# Designing a minibinder against bleomycin resistance protein

The target is a bacterial bleomycin resistance protein.

Target sequence: MTLTQLTPMLNVSNLEASLAFYETALNFKLVSPRDALKEWRWGTIRSGNAELMLSETGTDLNLARDINPNQDTRWPTVFYFYLDDVESLYQHLIKNGYQGTPLETTFYGMREFSIQDPDGHMLTFGQDAG

Starting binder sequence: QSFPFLNFNPSQKKLLKATQKIMKKIYQKQLAKVAKKYADGSDAEKEEKEKRSLKRQARALDMRLKLFLAEHGAGGMTAAELLRRLARQ

The predicted pose of the binder on its target:
């Protein structure tokens, strides 16, 4: 047997703000019942084959955790999205006043840029440069 | 909304580019080895799978480099020293 889908659940501080960000900046759409947003403080969003859940816990997030001086480094989870037109997404973000890292071609042949959502979740978007 | 996490100062940018230059040379050598391994045309599909694996490894290492620099700064480290530390992790 094989796994059929992965849908990460992101912990967010303000569900409506996160939903607005993902809808406006990244062209996600709400695909869960709207009543669940208020009742459960939860929703599922999708853009093509990319699907995420947003869950509001009502407390401060721990994305910027204290660095333990006895540990090497803390590596945040990075959400890497492969897409078919990274240039269009990049221009869309600029048009809507969002700013991330510059769109650049990497030495391994990807056109990539990164942004953060309102809670600091790391989102990277990449397309094969050819 | 800016990304100070990946908005490097000039010292960090210099170390980043120097390290990426070394990583590029390693990546190109690895690609050349794969091309040579399949030069007789024995299995194009397997050659492409190996090339994709090398690309994924390079991408992962480049991301680790950026995250390391964002957290620790440049710190007087050479590109060779930084790459050795990343390769051990």
């Amino acid at each position: 047997m094989t796994l059929t889908q992965l849908t990460p659940m992101l912990n967010v501080s303000n569900l409506e703000a996160s939903l607005a960000f993902y809808e406006t900046a990244l062209n996600f759409k709400l695909v869960s019942p709207r009543d669940a947003l208020k009742e459960w403080r939860w929703g599922t969003i999708r853009s093509g084959n990319a699907e995420l859940m947003l869950s509001e816990t009502g407390t401060d997030l721990n994305l910027a955790r204290d660095i333990n001086p006895n540990q090497d480094t803390r590596w945040p989870t990075v959400f890497y999205f492969y897409l078919d037109d990274v240039e269009s997404l990049y221009q869309h973000l600029i048009k809507n006043g969002y700013q991330g890292t510059p769109l650049e071609t990497t030495f391994y042949g990807m056109r990539e840029f990164s942004i953060q959502d309102p809670d600091g979740h790391m989102l990277t978007f990449g397309q094969d440069a050819g | 909304q800016s990304f100070p996490f990946l908005n490097f100062n000039p010292s960090q940018k210099k170390l980043l580019k120097a390290t990426q230059k070394i990583m590029k040379k390693i990546y190109q050598k690895q690609l050349a080895k794969v091309a040579k391994k399949y030069a007789d045309g024995s299995d194009a599909e397997k050659e492409e799978k190996e090339k994709r694996s090398l690309k994924r490894q390079a991408r992962a290492l480049d991301m680790r480099l950026k995250l390391f620099l964002a957290e620790h700064g440049a710190g007087g480290m050479t590109a060779a020293e930084l790459l050795r530390r990343l390769a051990r992790q």

All structures and binding outcomes described here are computed predictions, not measurements.

1. Should the binder carry Lys17 to Arg, Arg59 to Met and Asp62 to Thr, its affinity is predicted to rise. In helix 2, Met59 keeps arginine's contacts with target Tyr80 and Tyr108, while Thr62 keeps target Tyr108 but leaves Phe107. Arg17 makes no lasting contact. Uncharged side chains may suit this aromatic patch better, although the binder also shifts position. This candidate becomes the incumbent, the design on which further replacements are made.

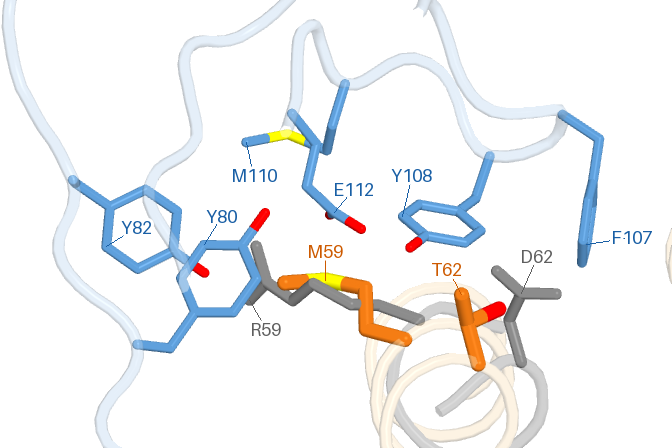
Arg59 to Met and Asp62 to Thr, with old side chains gray, new ones orange, and target residues including Tyr80, Phe107 and Tyr108 blue. Dashes in these pictures mark polar contacts in a single prediction; the discussion ignores those that don't recur across predictions.

2. With Phe3 to Tyr, Arg64 to Leu and His72 to Asn, modelled binding drops. Binder loop residue 3 moves from target Gln116 to Pro118, and Leu64 in helix 2 still meets target Trp75. Asn72 loses histidine's packing against target Ile67 and Pro69 and its hydrogen bond to the Ile67 backbone, a plausible cost. The incumbent stays.

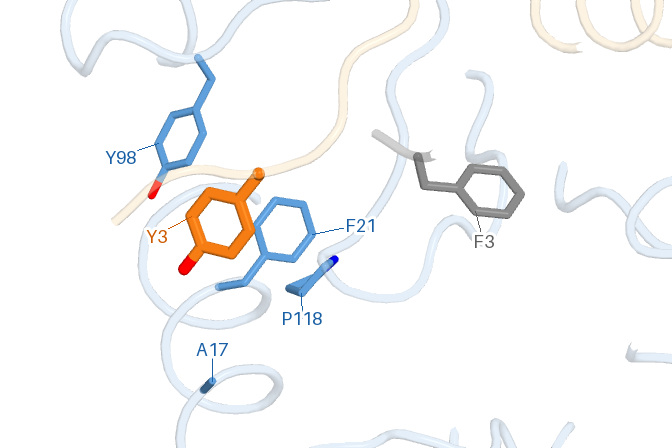
Phe3 to Tyr near target Phe21, Tyr98 and Pro118, with the old binder superimposed on the new pose.

3. The candidate bearing Phe3 to Leu, Leu6 to Phe and Glu71 to Gln is predicted to associate about as readily as the incumbent. Phe6 preserves leucine's contacts and adds a backbone hydrogen bond with target Gly100, and Gln71 bonds to the backbone of target Ala64. Leu3, however, gives up target Gln116. Gains and losses may cancel, and the replacements are not kept.

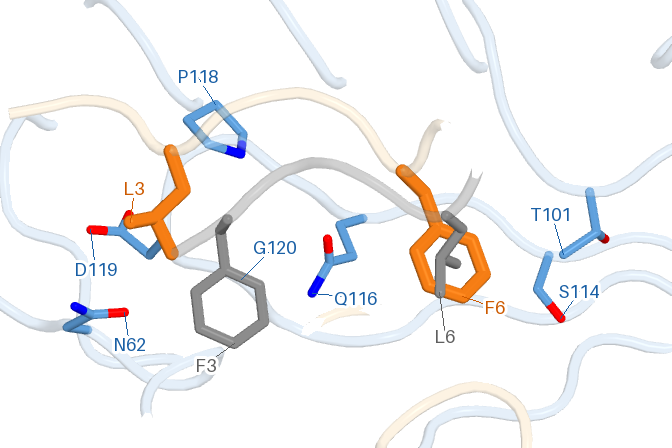
Leu6 to Phe and Phe3 to Leu beside target Thr101, Ser114, Gln116 and Pro118.

4. Put simply, Arg64 to Leu, Phe68 to Tyr and Glu71 to Asp make the binder stick less tightly in the prediction. Leu64 and Tyr68 remain against target Trp75, but Tyr68 loses target Pro69. The shorter Asp71 leaves target Ile67 and only grazes Ala64. Thinner packing along this target loop may be responsible, and the incumbent stands.

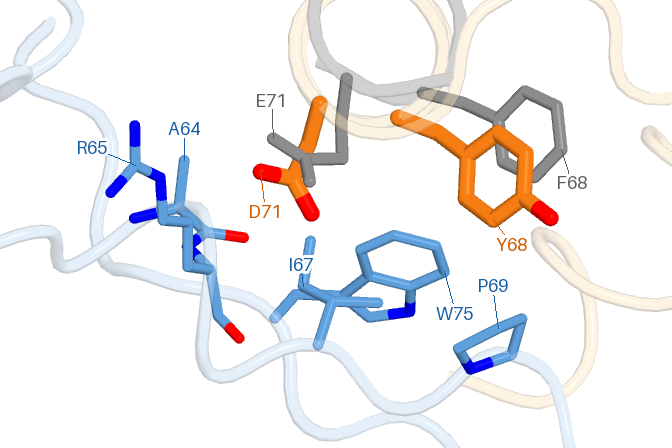
Glu71 to Asp and Phe68 to Tyr with target Ala64, Ile67, Pro69 and Trp75.

5. It seems that Pro4 to Ala, Arg64 to Glu and Leu86 to Ala, placed in the incumbent, are highly unfavorable to predicted binding. Ala86 in helix 3 scarcely reaches target Trp75, where leucine packed. Glu64 still touches that ring, but a negative charge generally suits an aromatic face less well than arginine does. Ala4 loses a faint contact with target Gln116, and the binder shifts. The candidate is discarded.

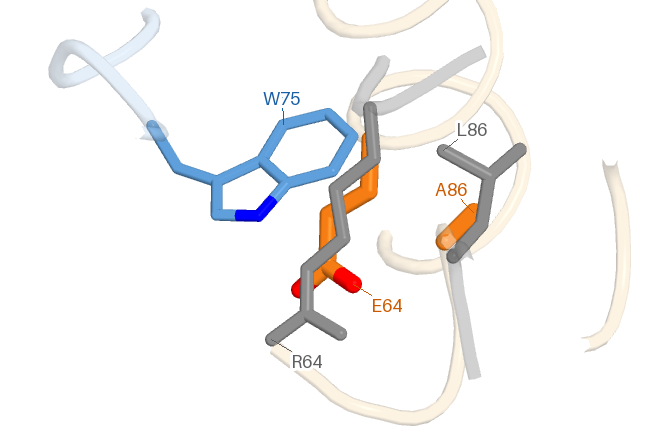
Arg64 to Glu and Leu86 to Ala around target Trp75.

6. The computed consequence of Lys55 to Arg, Ala58 to Thr and Glu71 to Gln is greatly weakened binding. Arg55 retains the salt bridge to target Asp128 but trades packing against Tyr108 for hydrogen bonds to the target backbone. Thr58 still meets target Phe107 and Tyr108, while Gln71 keeps target Ile67 and loses Ala64. Binder Lys66 also loses its hydrogen bond to target Ser114. These modest changes do not readily explain so large a fall. The incumbent remains.

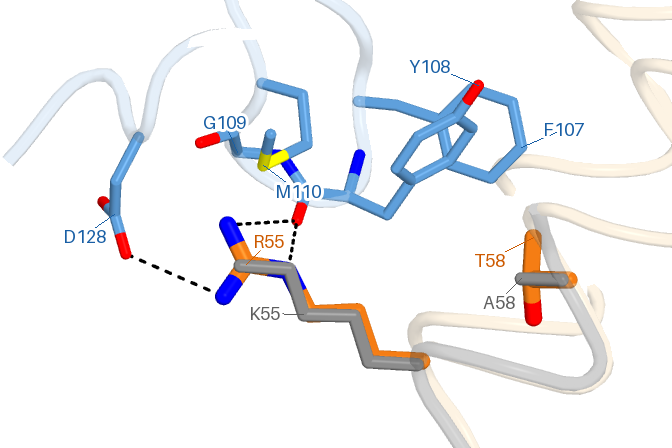
Lys55 to Arg and Ala58 to Thr near target Phe107, Tyr108, Gly109, Met110 and Asp128.

7. Should the binder carry Pro4 to Arg, Met63 to Ile and Arg64 to Glu, its affinity is expected to fall steeply. Binder Met63 reaches target Val78, Tyr80, Met122 and Thr124, whereas the shorter, branched isoleucine reaches only Val78 and Tyr80. Glu64 leaves target Trp75 for Arg74, and Arg4, like proline, merely brushes target Gln116. Either helix 2 replacement could be costly, and nothing is carried forward.

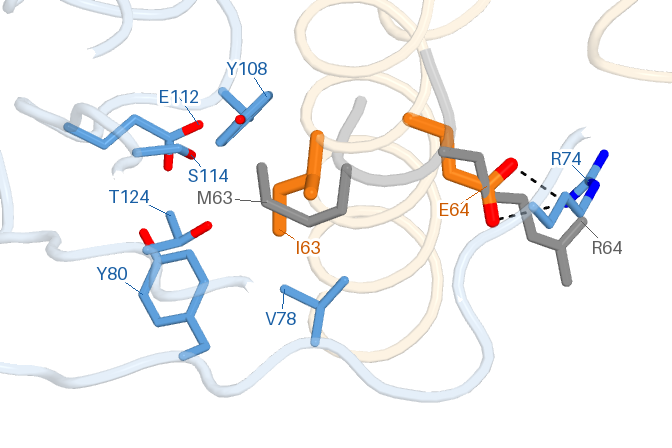
Met63 to Ile and Arg64 to Glu with target Arg74, Val78, Tyr80 and Thr124.

8. With Phe3 to Tyr, Phe5 to Pro and Glu71 to Gln, modelled binding rises. The contacts offer little explanation. Tyr3 and Gln71 touch the target more lightly than their predecessors, and Pro5 skims target Gln116 as phenylalanine did. Binder Leu6 gains target Met122 but loses Thr101. Proline may help by restricting the loop's flexibility, though its effect is not isolated. This candidate becomes the incumbent.

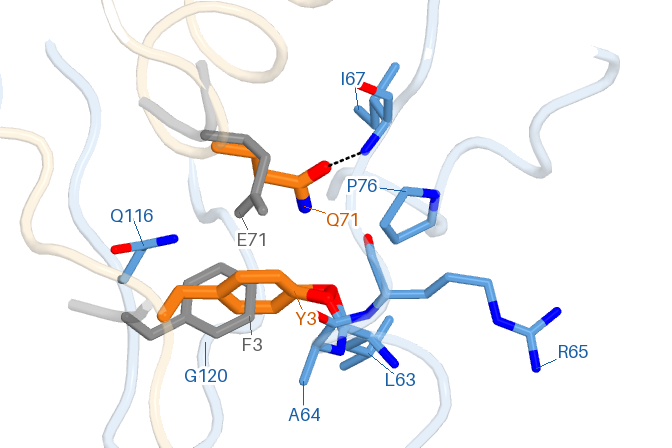
Phe3 to Tyr and Glu71 to Gln near target Ile67, Pro76, Gln116 and Gly120.

9. The candidate bearing Leu6 to Thr, Arg17 to Asn and Arg64 to Phe is predicted to associate far less readily than the incumbent. Binder Leu6 lies against target Gly100, Ser114, Ile115, Gln116 and Met122. The smaller, more polar threonine keeps only Gln116, and the binder shifts, suggesting a lost hydrophobic anchor. Binder residue 17 still has no stable partner, and Phe64 keeps target Trp75. The candidate is set aside.

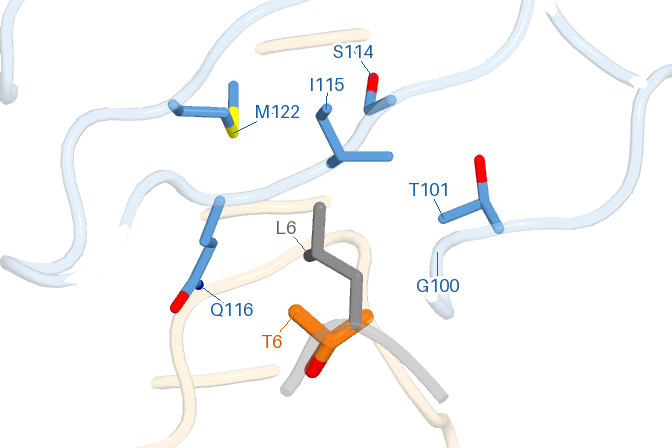
Leu6 to Thr among target Gly100, Ser114, Ile115, Gln116 and Met122.

10. Put simply, Tyr27 to Gln, Arg64 to Glu and Ala70 to Arg make the modelled binder stick much less tightly. In helix 1, Tyr27 spans target Phe107 and Tyr108, but glutamine holds only Phe107. Glu64 disengages from target Trp75. Arg70 newly reaches target Met122, apparently too little to offset the lost aromatic contacts. The incumbent is unchanged.

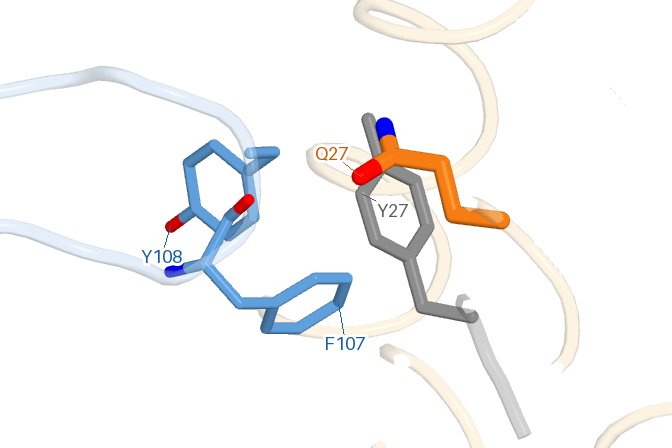
Tyr27 to Gln beside target Phe107 and Tyr108.

11. It seems that Lys55 to Asp, Phe68 to Ile and Gln71 to Leu are strongly unfavorable to computed binding. Asp55 loses lysine's salt bridge to target Asp128 and nearly all its packing against target Tyr108 and Met110. Ile68 keeps target Trp75, and Leu71 settles against target Ile67. The charge reversal near an acidic target residue is therefore the likeliest cause. The incumbent stays.

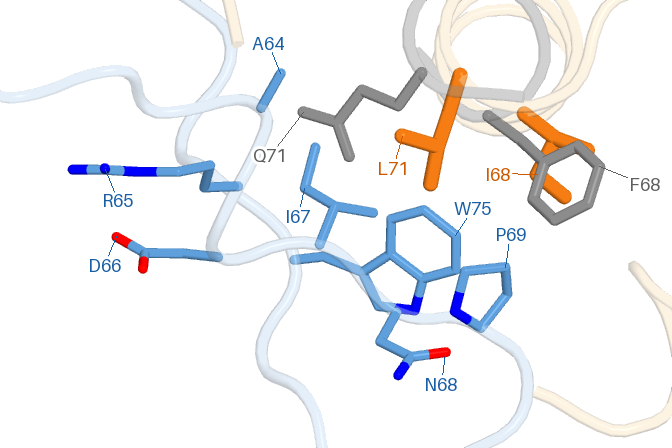
Gln71 to Leu and Phe68 to Ile near target Ile67, Pro69 and Trp75.

12. The predicted consequence of Met23 to Val, Tyr27 to Ile and Arg85 to Leu is severely weakened binding. In the incumbent, Met23 and Tyr27 cover target Phe107, Tyr27 also meets target Tyr108, and Arg85 has no regular partner. The candidate cannot be placed reliably on the target, so its contacts are unknown. Shorter, branched residues may cover the rings poorly or destabilize helix 1. The candidate is dropped.

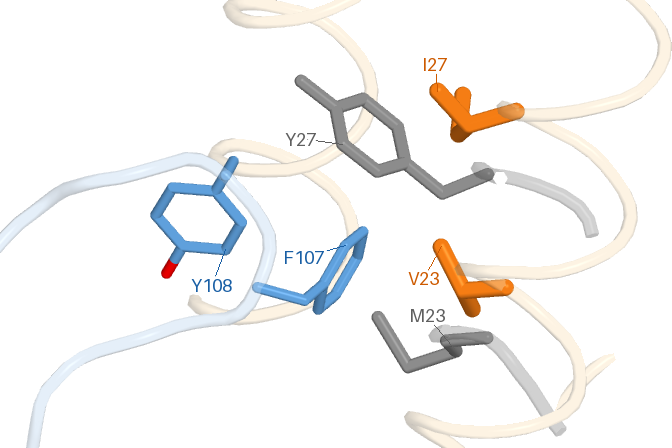
Tyr27 to Ile and Met23 to Val with target Phe107 and Tyr108.

13. Should the binder carry Pro5 to Leu, Met63 to Gln and Leu86 to Trp, its affinity is predicted to fall. Leu5 gains packing and a backbone hydrogen bond with target Gln116. Gln63 hydrogen-bonds to target Glu112 and Thr124 but leaves Met122. The bulky Trp86 hardly meets target Trp75, and the binder shifts. The new bonds may not repay the lost packing and the cost of stripping water from glutamine. The incumbent stands.

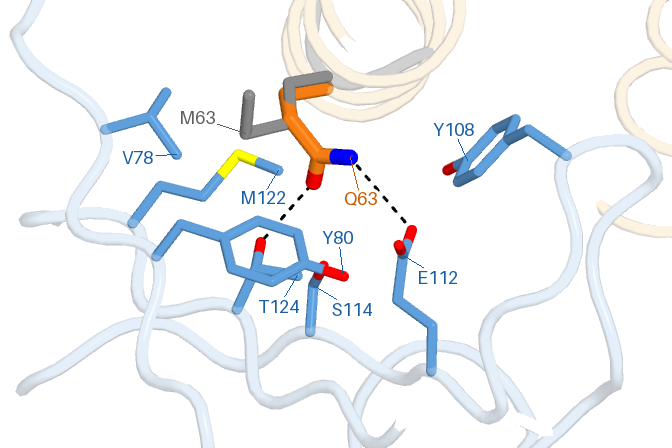
Met63 to Gln among target Val78, Tyr80, Glu112, Met122 and Thr124.

14. With Ala58 to Phe, Gln71 to Tyr and Arg85 to Tyr, modelled binding drops. Tyr71 gains hydrogen bonds to target Gln116 and the Gly120 backbone, and Tyr85 newly reaches target Pro69 and Trp75. However, Phe58 loses alanine's contact with target Tyr108, and binder Leu6 and Met63 both leave target Met122. A large ring may fit poorly at binder position 58. The incumbent is retained.

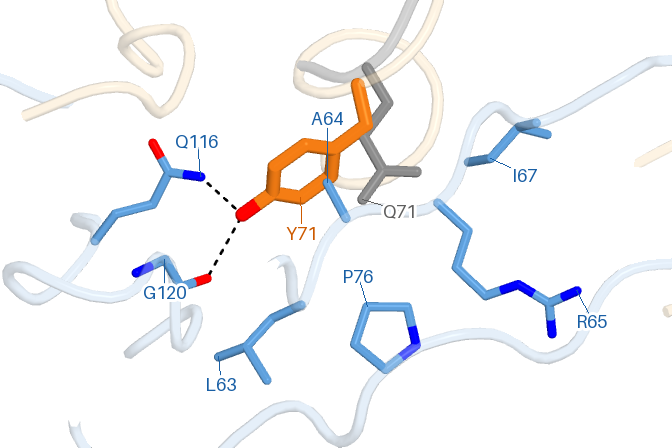
Gln71 to Tyr near target Ala64, Ile67, Gln116 and Gly120.

15. The candidate bearing Gln20 to Lys, Lys55 to Gln and Leu86 to His is expected to associate far less readily than the incumbent. Lys20 forms a salt bridge with target Glu104, but Gln55 loses the one with target Asp128, along with packing against Met110. His86 stays on target Trp75 while binder Arg64 leaves it. The new charge pair apparently cannot make up for these losses, and the candidate is discarded.

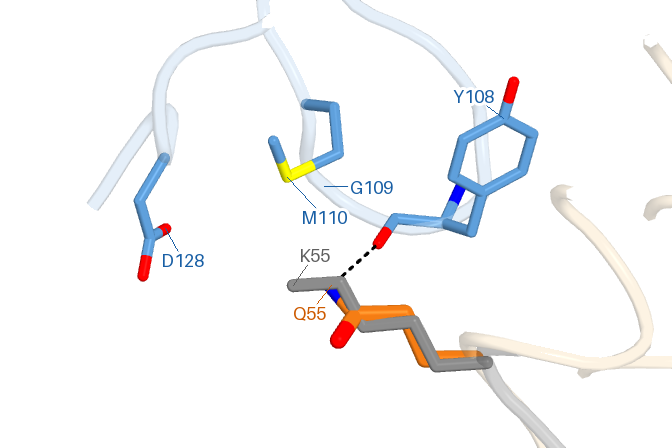
Lys55 to Gln beside target Tyr108, Gly109, Met110 and Asp128.

16. Put simply, Pro4 to Lys, Ala70 to Gln and Arg85 to Tyr make the binder stick more tightly in the prediction. Lys4 forms a backbone hydrogen bond to target Gln116, which proline only brushed. Gln70 reaches farther than alanine, bonding to target Gln116 and the Gly120 backbone and resting on Met122. Tyr85 adds packing against target Trp75, and binder Tyr3 now meets target Phe21 and Tyr98. Any of these gains may contribute, and all three replacements are kept.

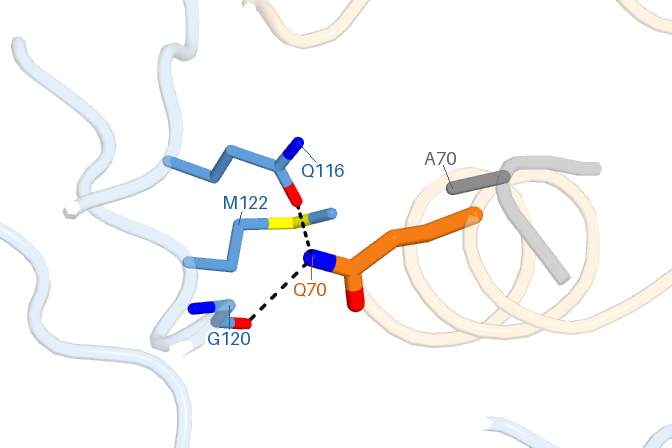
Ala70 to Gln with target Gln116, Gly120 and Met122.

Candidate 16 is the best design overall, with far better predicted binding than the start and a confidently modelled interface. It combines the replacements of candidates 1, 8 and 16.

Final binder sequence: QSYKPLNFNPSQKKLLRATQKIMKKIYQKQLAKVAKKYADGSDAEKEEKEKRSLKRQAMALTMRLKLFLQQHGAGGMTAAELLRYLARQ

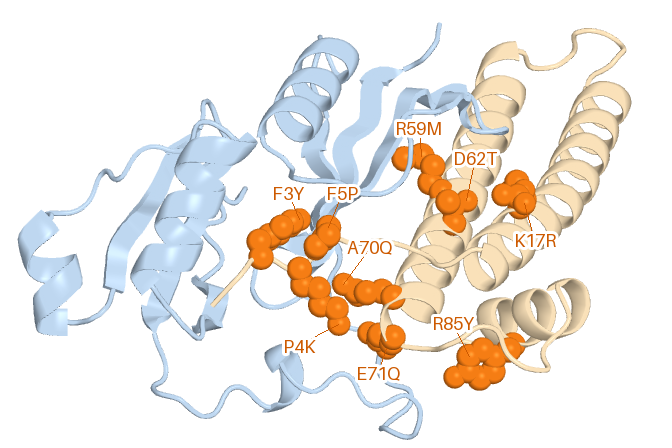
The final complex, with the target pale blue, the binder pale orange, and side chains that differ from the start as orange spheres.

Because replacements always come in groups here, the target's preferences at single positions are inferences. The predictions favor covering target Tyr80, Phe107 and Tyr108 with uncharged binder side chains: long Met23 and Met59, aromatic Tyr27, and small Ala58 and Thr62. Beside them, they favor binder Lys55 paired with target Asp128. Hydrophobic Leu6 and flexible Met63 on the binder suit the target's strands, where binder Lys66 and Gln70 supply polar bonds and the backbone of binder residues 4 and 5 bonds to target Gln116. Target Trp75 is best served by nonpolar or aromatic neighbors, here binder Leu67, Tyr85 and Leu86.

On the binder, the predictions disfavor a small polar residue at position 6, loss of the ring at 27, added bulk at 58, and every tested replacement of Lys55, Met63 or Leu86. They also favor keeping Arg64: although it is not among the main final contacts, every candidate that replaces it fares worse. Extra hydrogen bonds or salt bridges tend not to improve predicted binding when established packing is lost alongside them.